# Mutating an antibody Fv against NXNL2

The target is human nucleoredoxin-like protein 2 (NXNL2): MVDILGERHLVTCKGATVEAEAALQNKVVALYFAAARCAPSRDFTPLLCDFYTALVAEARRPAPFEVVFVSADGSSQEMLDFMRELHGAWLALPFHDPYRHELRKRYNVTAIPKLVIVKQNGEVITNKGRKQIRERGLACFQDWVEAADIFQNFSV

The starting Fv, numbered sequentially along each chain: VH: QVQLVQSGAEVKKPGSSVKVSCKASGGTFSSYAIHWVRQAPGQGLEWMGEIIPIFDTADYNQRFKGRVTITADESTSTAYMELSSLRSEDTAVYYCARDSEYYEYAFDIWGQGTLVTVSS VL: DIVMTQTPLSLSVTPGQPASISCRSSQSLLYSDGETYLHWYLQKPGQSPQLLIYEVSNRFSGVPDRFSGSGSGTDFTLKISRVEAEDVGVYYCMQSTEWPYTFGQGTKLEIK

Computed backbone of the complex, before any changes:
């Protein structure tokens, strides 16, 4: 994720800090734009949590998948409460990181919740991740991983 | 269902400002972009800019940069467009419109329009 | 800015006959996600615009199946297979692939 998150830090729901490059390398990354006071965000987040848990947290061979929450909440406390209440064990941009707004503009997010699936270089695989999860469940991940350039080409 | 209701027609003098309101009812306001589009008499449509109220940030067509300000008030479910330094060429109907997740980057709901007349 | 050019600018059609409106963009409307954000609106006399077709070919809810959209890249077409009296108005294409969003100049459809 050097191209879009660089040497930035991400946070866990417990407040621990991780380096974005280390946490996201060799993974399909989902940028999750949402907010606690948005009823559709609250409706979708548990479905995303189930999806993530099945692929990553409870799988014998965890899928190369990570979620980065990009909060539109009004305060750090609202963001953390939302993560604690409904989110899976994924990552977020820190509330005070102004890059949250740059990502919204970069991916032309005009409504939330929005789930944007990206390659390692930040190129969009799909901006319809929410719809695909609702309609296809876990099966949509195969399309994402095939489109992603996460393993480096062997034909160097 | 969701409706967008705009403020009434206005007559303004050159050099003054106008502020048009767009009130949403019957649905979620804060999580969808509100766009502003104008139409001069007998002419086509021109996109002016947008705001997503929950992000409280606006983006503008560069053509209007410096003259247009778009704001939103979540507590009243109302978006505003203010155009300053008015000219006769700014005589137009001003529409607000909503972007939605289902029809991304397309405007599925439009306000009724607000005629702004700029005359000396 | 992406320039959107519609042809014809005016169209007079006998009821029951087909109509076709062309929209051309100054650059490709294909976005990096593989989608094309080209939309069609109808503005009936005295009304606000209304969405007809989104993302090239998808009919908006309640739009009759006599309306169809097609195209790719820079060239797009709206077709009405059998024009009816309620189809009168001005048709606009719009791109939202890149800021600023831009509209075609409009095509006025009238009944003979």
């Amino acid at each position: 994720m050097v191209d879009i998150l660089g040497e930035r830090h991400l946070v866990t729901c417990k407040g621990a800090t991780v380096e974005a490059e280390a946490a996201l390398q060799n993974k399909v990354v989902a940028l999750y734009f949402a907010a606690a006071r948005c009823a559709p965000s609250r409706d979708f987040t548990p479905l995303l949590c189930d999806f993530y848990t099945a692929l990553v947290a409870e799988a014998r061979r965890p899928a190369p998948f990570e979620v980065v929450f990009v909060s539109a909440d009004g305060s750090s406390q609202e963001m953390l409460d939302f993560m604690r209440e409904l989110h899976g064990a994924w990552l977020a941009l820190p509330f005070h990181d102004p890059y949250r707004h740059e990502l919204r503009k970069r991916y032309n997010v005009t409504a939330i919740p929005k789930l944007v699936i990206v390659k390692q270089n930040g190129e969009v695989i799909t901006n319809k991740g929410r719809k695909q999860i609702r309609e296809r469940g876990l099966a949509c991940f195969q399309d994402w991983v095939e489109a992603a350039d996460i393993f480096q080409n062997f034909s160097v | 269902q969701v409706q967008l209701v705009q403020s009434g027609a206005e007559v303004k003098k050159p050099g003054s400002s106008v502020k048009v309101s767009c009130k949403a009812s019957g649905g979620t306001f804060s999580s969808y972009a509100i766009h502003w589009v104008r139409q001069a008499p007998g002419q086509g449509l021109e996109w002016m800019g947008e705001i997503i109220p929950i992000f409280d940030t606006a983006d503008y067509n560069q053509r209007f940069k410096g003259r247009v300000t778009i704001t939103a008030d979540e507590s009243t479910s109302t978006a505003y467009m203010e155009l300053s330094s008015l000219r006769s060429e700014d005589t137009a109907v001003y529409y607000c419109a909503r972007d939605s997740e289902y029809y991304e980057y397309a405007f599925d709901i439009w306000g009724q329009g607000t005629l702004v007349t700029v005359s000396s | 800015d992406i320039v959107m050019t519609q042809t014809p600018l005016s169209l007079s059609v006998t009821p029951g006959q087909p109509a076709s409106i062309s929209c051309r963009s100054s650059q490709s409307l294909l976005y990096s996600d593989g989608e094309t954000y080209l939309h069609w609106y109808l503005q009936k006399p005295g009304q606000s615009p209304q969405l007809l077709i989104y993302e090239v070919s998808n009919r908006f809810s309640g739009v009759p199946d006599r309306f169809s959209g097609s195209g790719s890249g820079t060239d797009f077409t709206l077709k009405i297979s059998r024009v009816e009296a309620e189809d009168v108005g001005v048709y606009y294409c719009m791109q939202s692939t890149e800021w600023p969003y831009t509209f075609g100049q409009g095509t006025k459809l009238e009944i003979k």

None of these antibodies has been made or assayed; all structures and binding outcomes are predictions.

## Step 1: heavy-chain I54Y/D56G/Y103G/E104D

Heavy-chain I54 rests against target A35, R37, A72 and I112, and heavy-chain E104 pairs with target K114. Heavy-chain D56 and Y103 make no lasting contact.

The mutant ranks higher and becomes the baseline. Heavy-chain Y54 keeps only target A72 and I112, while heavy-chain D104 forms salt bridges with target K128 and K131. The heavy-chain backbone at 101–103 gains hydrogen bonds to target R130 and K114. Glycine may let this loop settle closer, though no mutation is isolated.

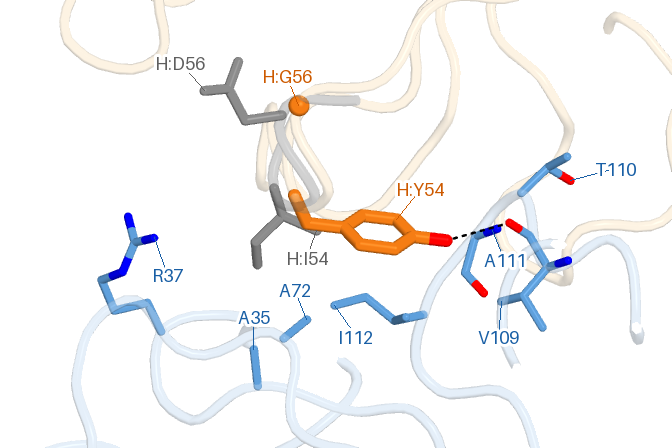
Heavy-chain I54Y/D56G near target A35, R37, A72 and I112, with old side chains gray, new ones orange and target residues blue. Only one of the repeated predictions is pictured each time, with dashes for its possible hydrogen bonds; the text counts only contacts that most of the models share.

## Step 2: heavy-chain Y54I/G103Y

Both mutations restore starting residues. Heavy-chain Y54 touches target A72 and I112, and the heavy-chain G103 backbone bonds to target K114.

The pair ranks far lower, so the baseline stays. No reliable complex is predicted, leaving no contacts to explain the drop.

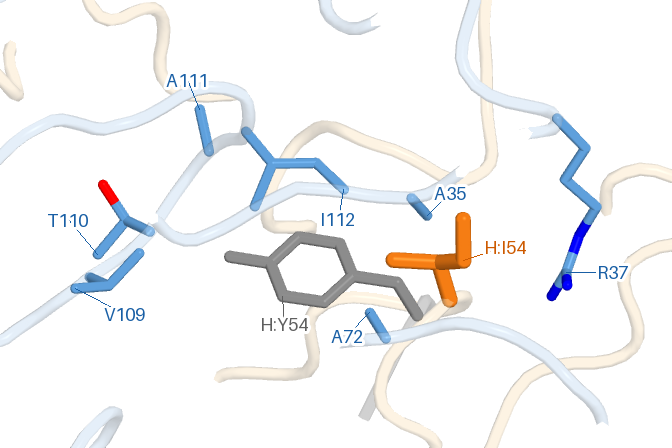
Heavy-chain Y54I beside target A35, R37, A72 and I112.

## Step 3: heavy-chain Y54I/Y102E/G103S

Heavy-chain Y54 contacts target A72 and I112. Heavy-chain Y102 and G103 bond through their backbones to target K114, and the Y102 ring lies against target R130 and K131.

This combination ranks lower and is dropped. Heavy-chain I54 recovers target A35 and R37, but heavy-chain E102 and S103 hold nothing steadily, and heavy-chain E101 loses its backbone bond to target R130. The loosened loop may outweigh the recovered packing.

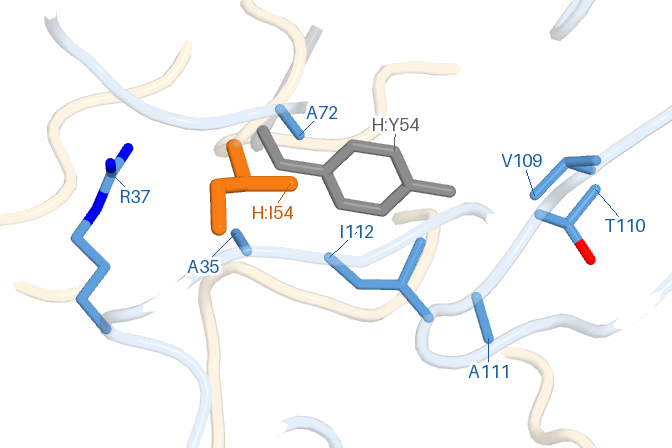
Heavy-chain Y54I among target A35, R37, A72 and I112.

## Step 4: heavy-chain A33G/Y54L/G103Y

Heavy-chain A33 sits against target T110, their backbones hydrogen-bonded. Heavy-chain Y54 meets target A72 and I112, and heavy-chain G103 bonds to target K114.

The result ranks far lower and is discarded. Its placement on the target is too uncertain to trace the cause.

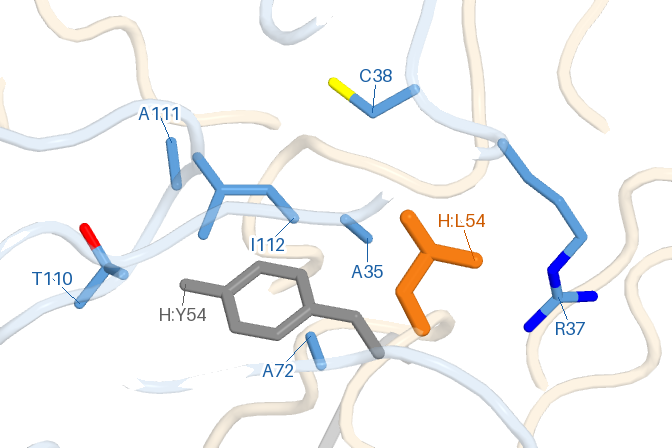
Heavy-chain Y54L near target R37, C38, A72 and I112.

## Step 5: heavy-chain Y54I/F55Y/G103Y/Y105W

Heavy-chain Y54 and F55 together cover target A72, R104 and I112, and heavy-chain G103 bonds to target K114. Heavy-chain Y105 lies on target N108 and T110, bonding to the N108 backbone.

Ranking higher, this design takes over as the baseline. Heavy-chain W105 keeps the tyrosine's contacts and adds a hydrogen bond to target T110. Heavy-chain I54 reaches target R37, heavy-chain Y55 packs as before, and heavy-chain Y103 has no stable partner. Salt bridges replace the loop's backbone bonds to target K114 and R130. Because Y54I/G103Y alone ranks far lower, the rescue points to Y105W, F55Y or both, and the added bond suggests the tryptophan.

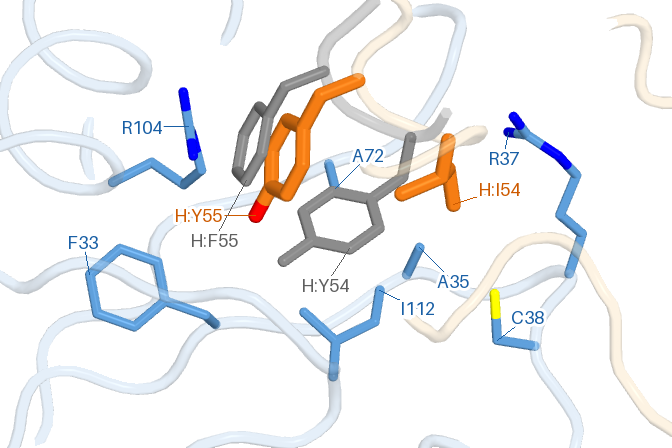
Heavy-chain Y54I/F55Y with target R37, A72, R104 and I112.

## Step 6: heavy-chain E50N/D59Y and light-chain Y101H

Heavy-chain E50 grazes target N108 and T110, heavy-chain D59 pairs with target R104, and light-chain Y101 hydrogen-bonds to target N108.

The baseline holds, as the mutant ranks lower. Heavy-chain Y59 offers target R104 only a hydrogen bond, heavy-chain N50 skims target T110, and light-chain H101 hardly reaches target N108. Lost charge and a shorter side chain could both contribute.

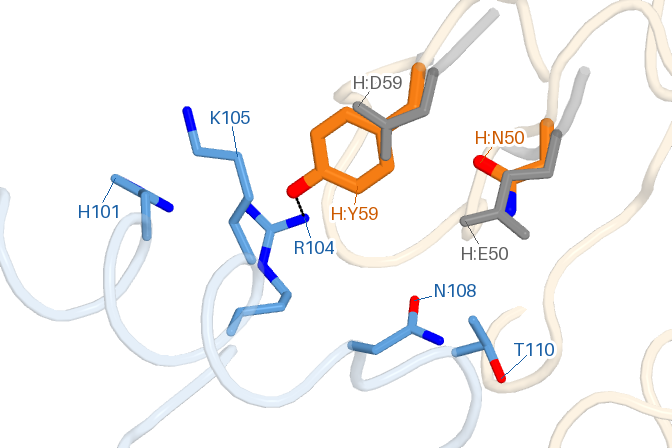
Heavy-chain E50N/D59Y around target R104, K105, N108 and T110.

## Step 7: light-chain S32D/E35Y/E55D

Light-chain S32 brushes target V124. Target K128 is grazed by light-chain E35 and salt-bridged by light-chain E55.

These mutations rank far lower and are not kept. Light-chain Y35 leans on target K128, but light-chain D32 and D55 find no regular partner, and heavy-chain D104 loses its bridge to target K114. Aspartate at 55 may be too short to reach its lysine.

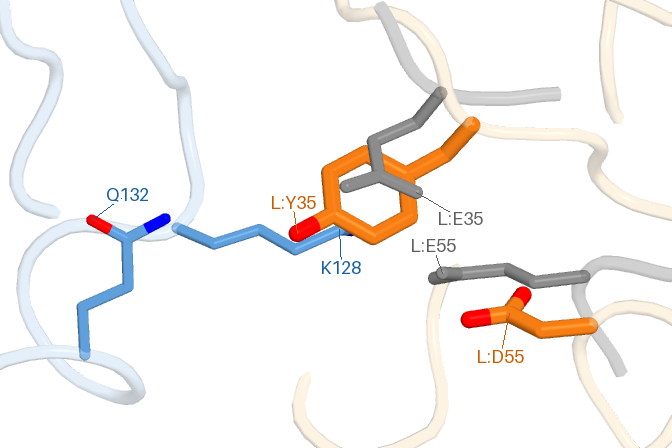
Light-chain E35Y/E55D near target K128 and Q132.

## Step 8: heavy-chain E50V/Y55F

Heavy-chain E50 lightly touches target N108 and T110, while heavy-chain Y55 rests on target A72 and R104.

The design ranks lower, leaving the baseline unchanged. Heavy-chain F55 adds target V109 and I112, whereas heavy-chain V50 falls out of contact. With the ring packing more widely, removing the glutamate is the likelier cost, although it is not tested alone.

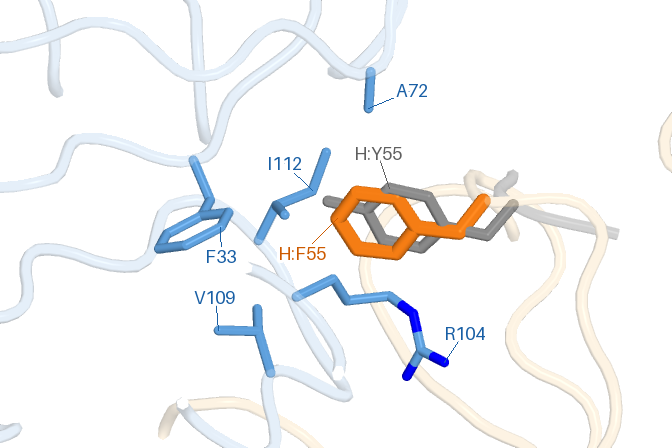
Heavy-chain Y55F among target A72, R104, V109 and I112.

## Step 9: heavy-chain Y55F/Y102E/Y103S and light-chain W99Y

Heavy-chain Y55 contacts target A72 and R104, and heavy-chain Y102 skims target R130 and R134. Heavy-chain Y103 and light-chain W99 lack stable contacts.

This set ranks slightly higher and is carried forward. Heavy-chain F55 again adds target V109 and I112, and light-chain Y99 meets target N108, while heavy-chain E102 and S103 stay unengaged. Lost salt bridges to target R104 and R130 may offset some of the extra packing.

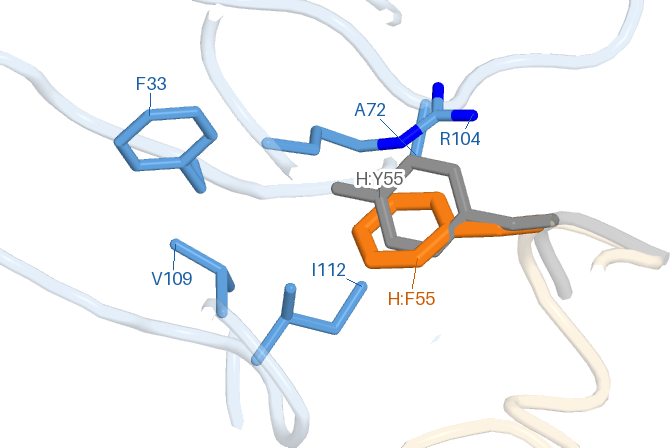
Heavy-chain Y55F beside target F33, A72, R104, V109 and I112.

## Step 10: heavy-chain T57E/E102S and light-chain Y99W

Heavy-chain T57 only grazes target R104, heavy-chain E102 has no regular partner, and light-chain Y99 lies against target N108.

The variant ranks higher and is the new baseline. Heavy-chain E57 nestles against target H101 and R104, hydrogen-bonding to the histidine and salt-bridging the arginine. Heavy-chain D59 regains its own bridge to that arginine. Since light-chain W99 simply keeps target N108 and heavy-chain S102 remains free, an acid facing this basic helix is the most plausible, though unisolated, cause.

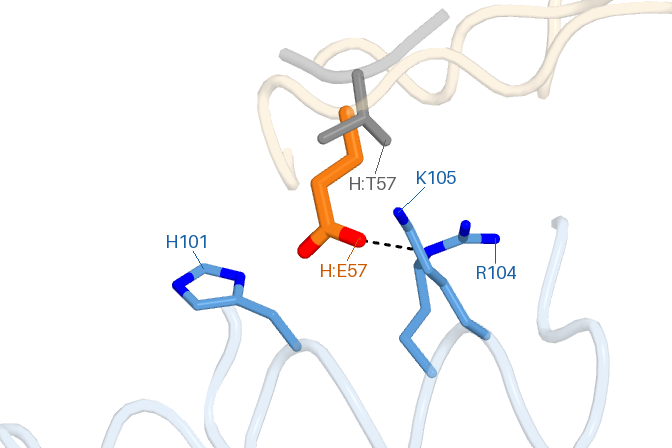
Heavy-chain T57E with target H101, R104 and K105.

## Step 11: heavy-chain F55W

Heavy-chain F55 sits among target F33, A72, R104 and I112.

Tryptophan ranks about the same and is not adopted. It reaches target V70, S71, R100 and H101 but leaves I112, and heavy-chain E57 stops packing against target R104. The larger ring appears to trade contacts without net benefit.

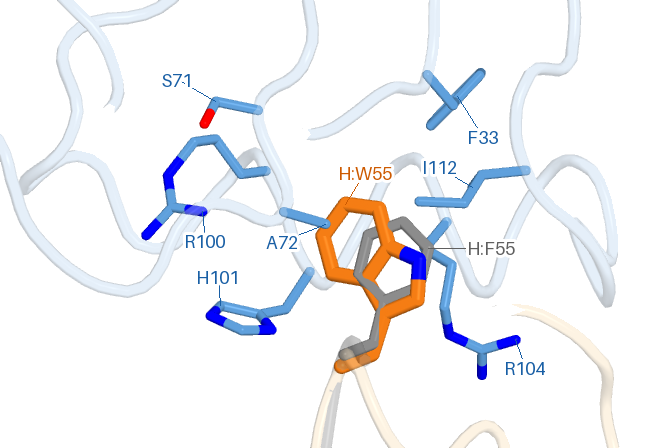
Heavy-chain F55W among target F33, A72, R100, H101, R104 and I112.

## Step 12: heavy-chain G27Y/S103G and light-chain E98Q

None of the replaced residues touches the target consistently.

The ranking is essentially level, and the baseline stands. The heavy-chain backbone at 102 and 103 now bonds to target K114, while heavy-chain Y27 and light-chain Q98 remain unengaged. Light-chain Y31 and Y37 lose target V124 and N127 respectively, perhaps cancelling the gain.

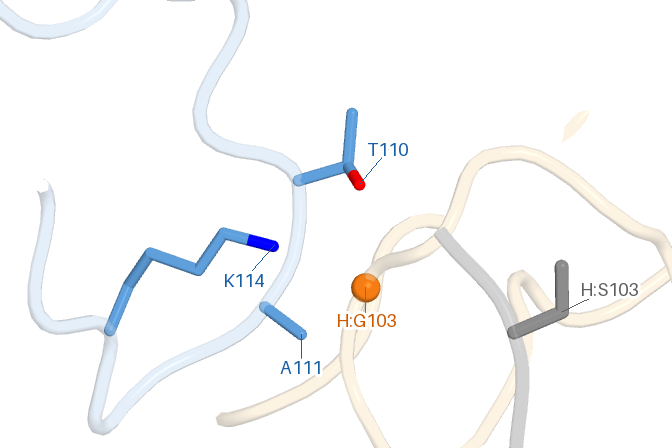
Heavy-chain S103G near target T110, A111 and K114, with the old binder overlaid on the new pose.

## Step 13: light-chain E55Y

Light-chain E55 forms a salt bridge with target K128.

On its own, this mutation ranks lower and is set aside. Tyrosine lies against the lysine but cannot balance its charge. Contacts also shift elsewhere, yet together with step 7 this suggests the position needs both negative charge and reach.

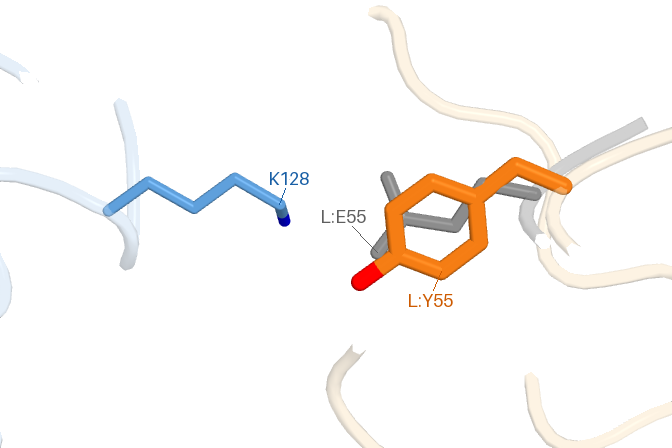
Light-chain E55Y beside target K128.

## Step 14: heavy-chain T28D

Heavy-chain T28 has no persistent contact in the baseline.

The mutant ranks about level, so threonine stays. Aspartate bonds to the backbone of target A39 and touches target P40. Contacts lost elsewhere, or the cost of stripping water from the acid, may absorb any benefit.

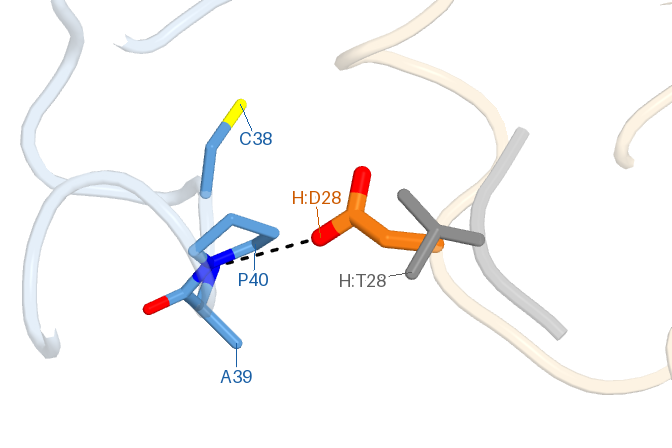
Heavy-chain T28D near target C38, A39 and P40.

## Step 15: heavy-chain E57T/S102E/S103G

Heavy-chain E57 hydrogen-bonds to target H101 and pairs with target R104. Heavy-chain S102 and S103 hold no steady contact.

The design ranks slightly lower and is not retained. Heavy-chain T57 touches target H101 and hydrogen-bonds to target R104, but the salt bridge is gone. Heavy-chain E102 and G103 remain free, so that lost bridge is the likely cost.

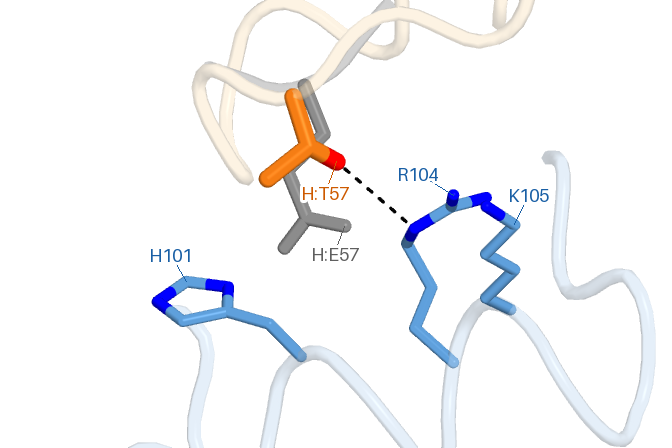
Heavy-chain E57T with target H101, R104 and K105.

## What NXNL2 wants from a binder

The best design comes from step 10 and ranks far higher than the start. It carries heavy-chain D56G/T57E/Y102S/Y103S/E104D/Y105W with the original light chain, and its interface is confidently predicted.

Its sequence: VH: QVQLVQSGAEVKKPGSSVKVSCKASGGTFSSYAIHWVRQAPGQGLEWMGEIIPIFGEADYNQRFKGRVTITADESTSTAYMELSSLRSEDTAVYYCARDSESSDWAFDIWGQGTLVTVSS VL: DIVMTQTPLSLSVTPGQPASISCRSSQSLLYSDGETYLHWYLQKPGQSPQLLIYEVSNRFSGVPDRFSGSGSGTDFTLKISRVEAEDVGVYYCMQSTEWPYTFGQGTKLEIK

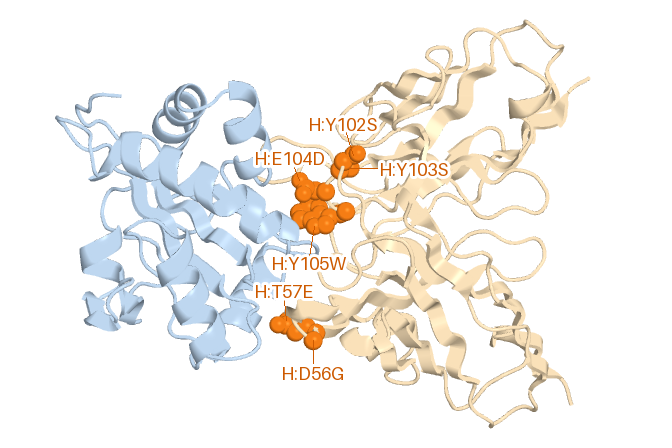
The final complex, with the target pale blue, the binder pale orange and side chains that differ from the start as orange spheres.

The predictions favor a binder anchored on the target's N108–I112 loop. Heavy-chain S31 and A33 pair backbone to backbone with target I112 and T110, heavy-chain D99 bonds to target T110, and a large aromatic at heavy-chain 105 covers target N108 and T110. Nearby, hydrophobic heavy-chain I54 and F55 pack around target A72 and I112, and tryptophan at 55 brings no predicted gain.

Around this core, the predictions favor acids facing basic residues: heavy-chain E57 and D59 at target R104, heavy-chain D104 at target K114 and K128, and light-chain E55 at target K128. Polar light-chain D33 and Y37 bond to target N127, as light-chain Y101 does to target N108.

The clearest thing to avoid is losing the light-chain E55 salt bridge. Designs replacing heavy-chain A33, E50 or D59 also rank lower, though always alongside other mutations. Heavy-chain 54, 102 and 103 depend on context and are best judged in combination, and extra contacts alone do not ensure stronger predicted binding.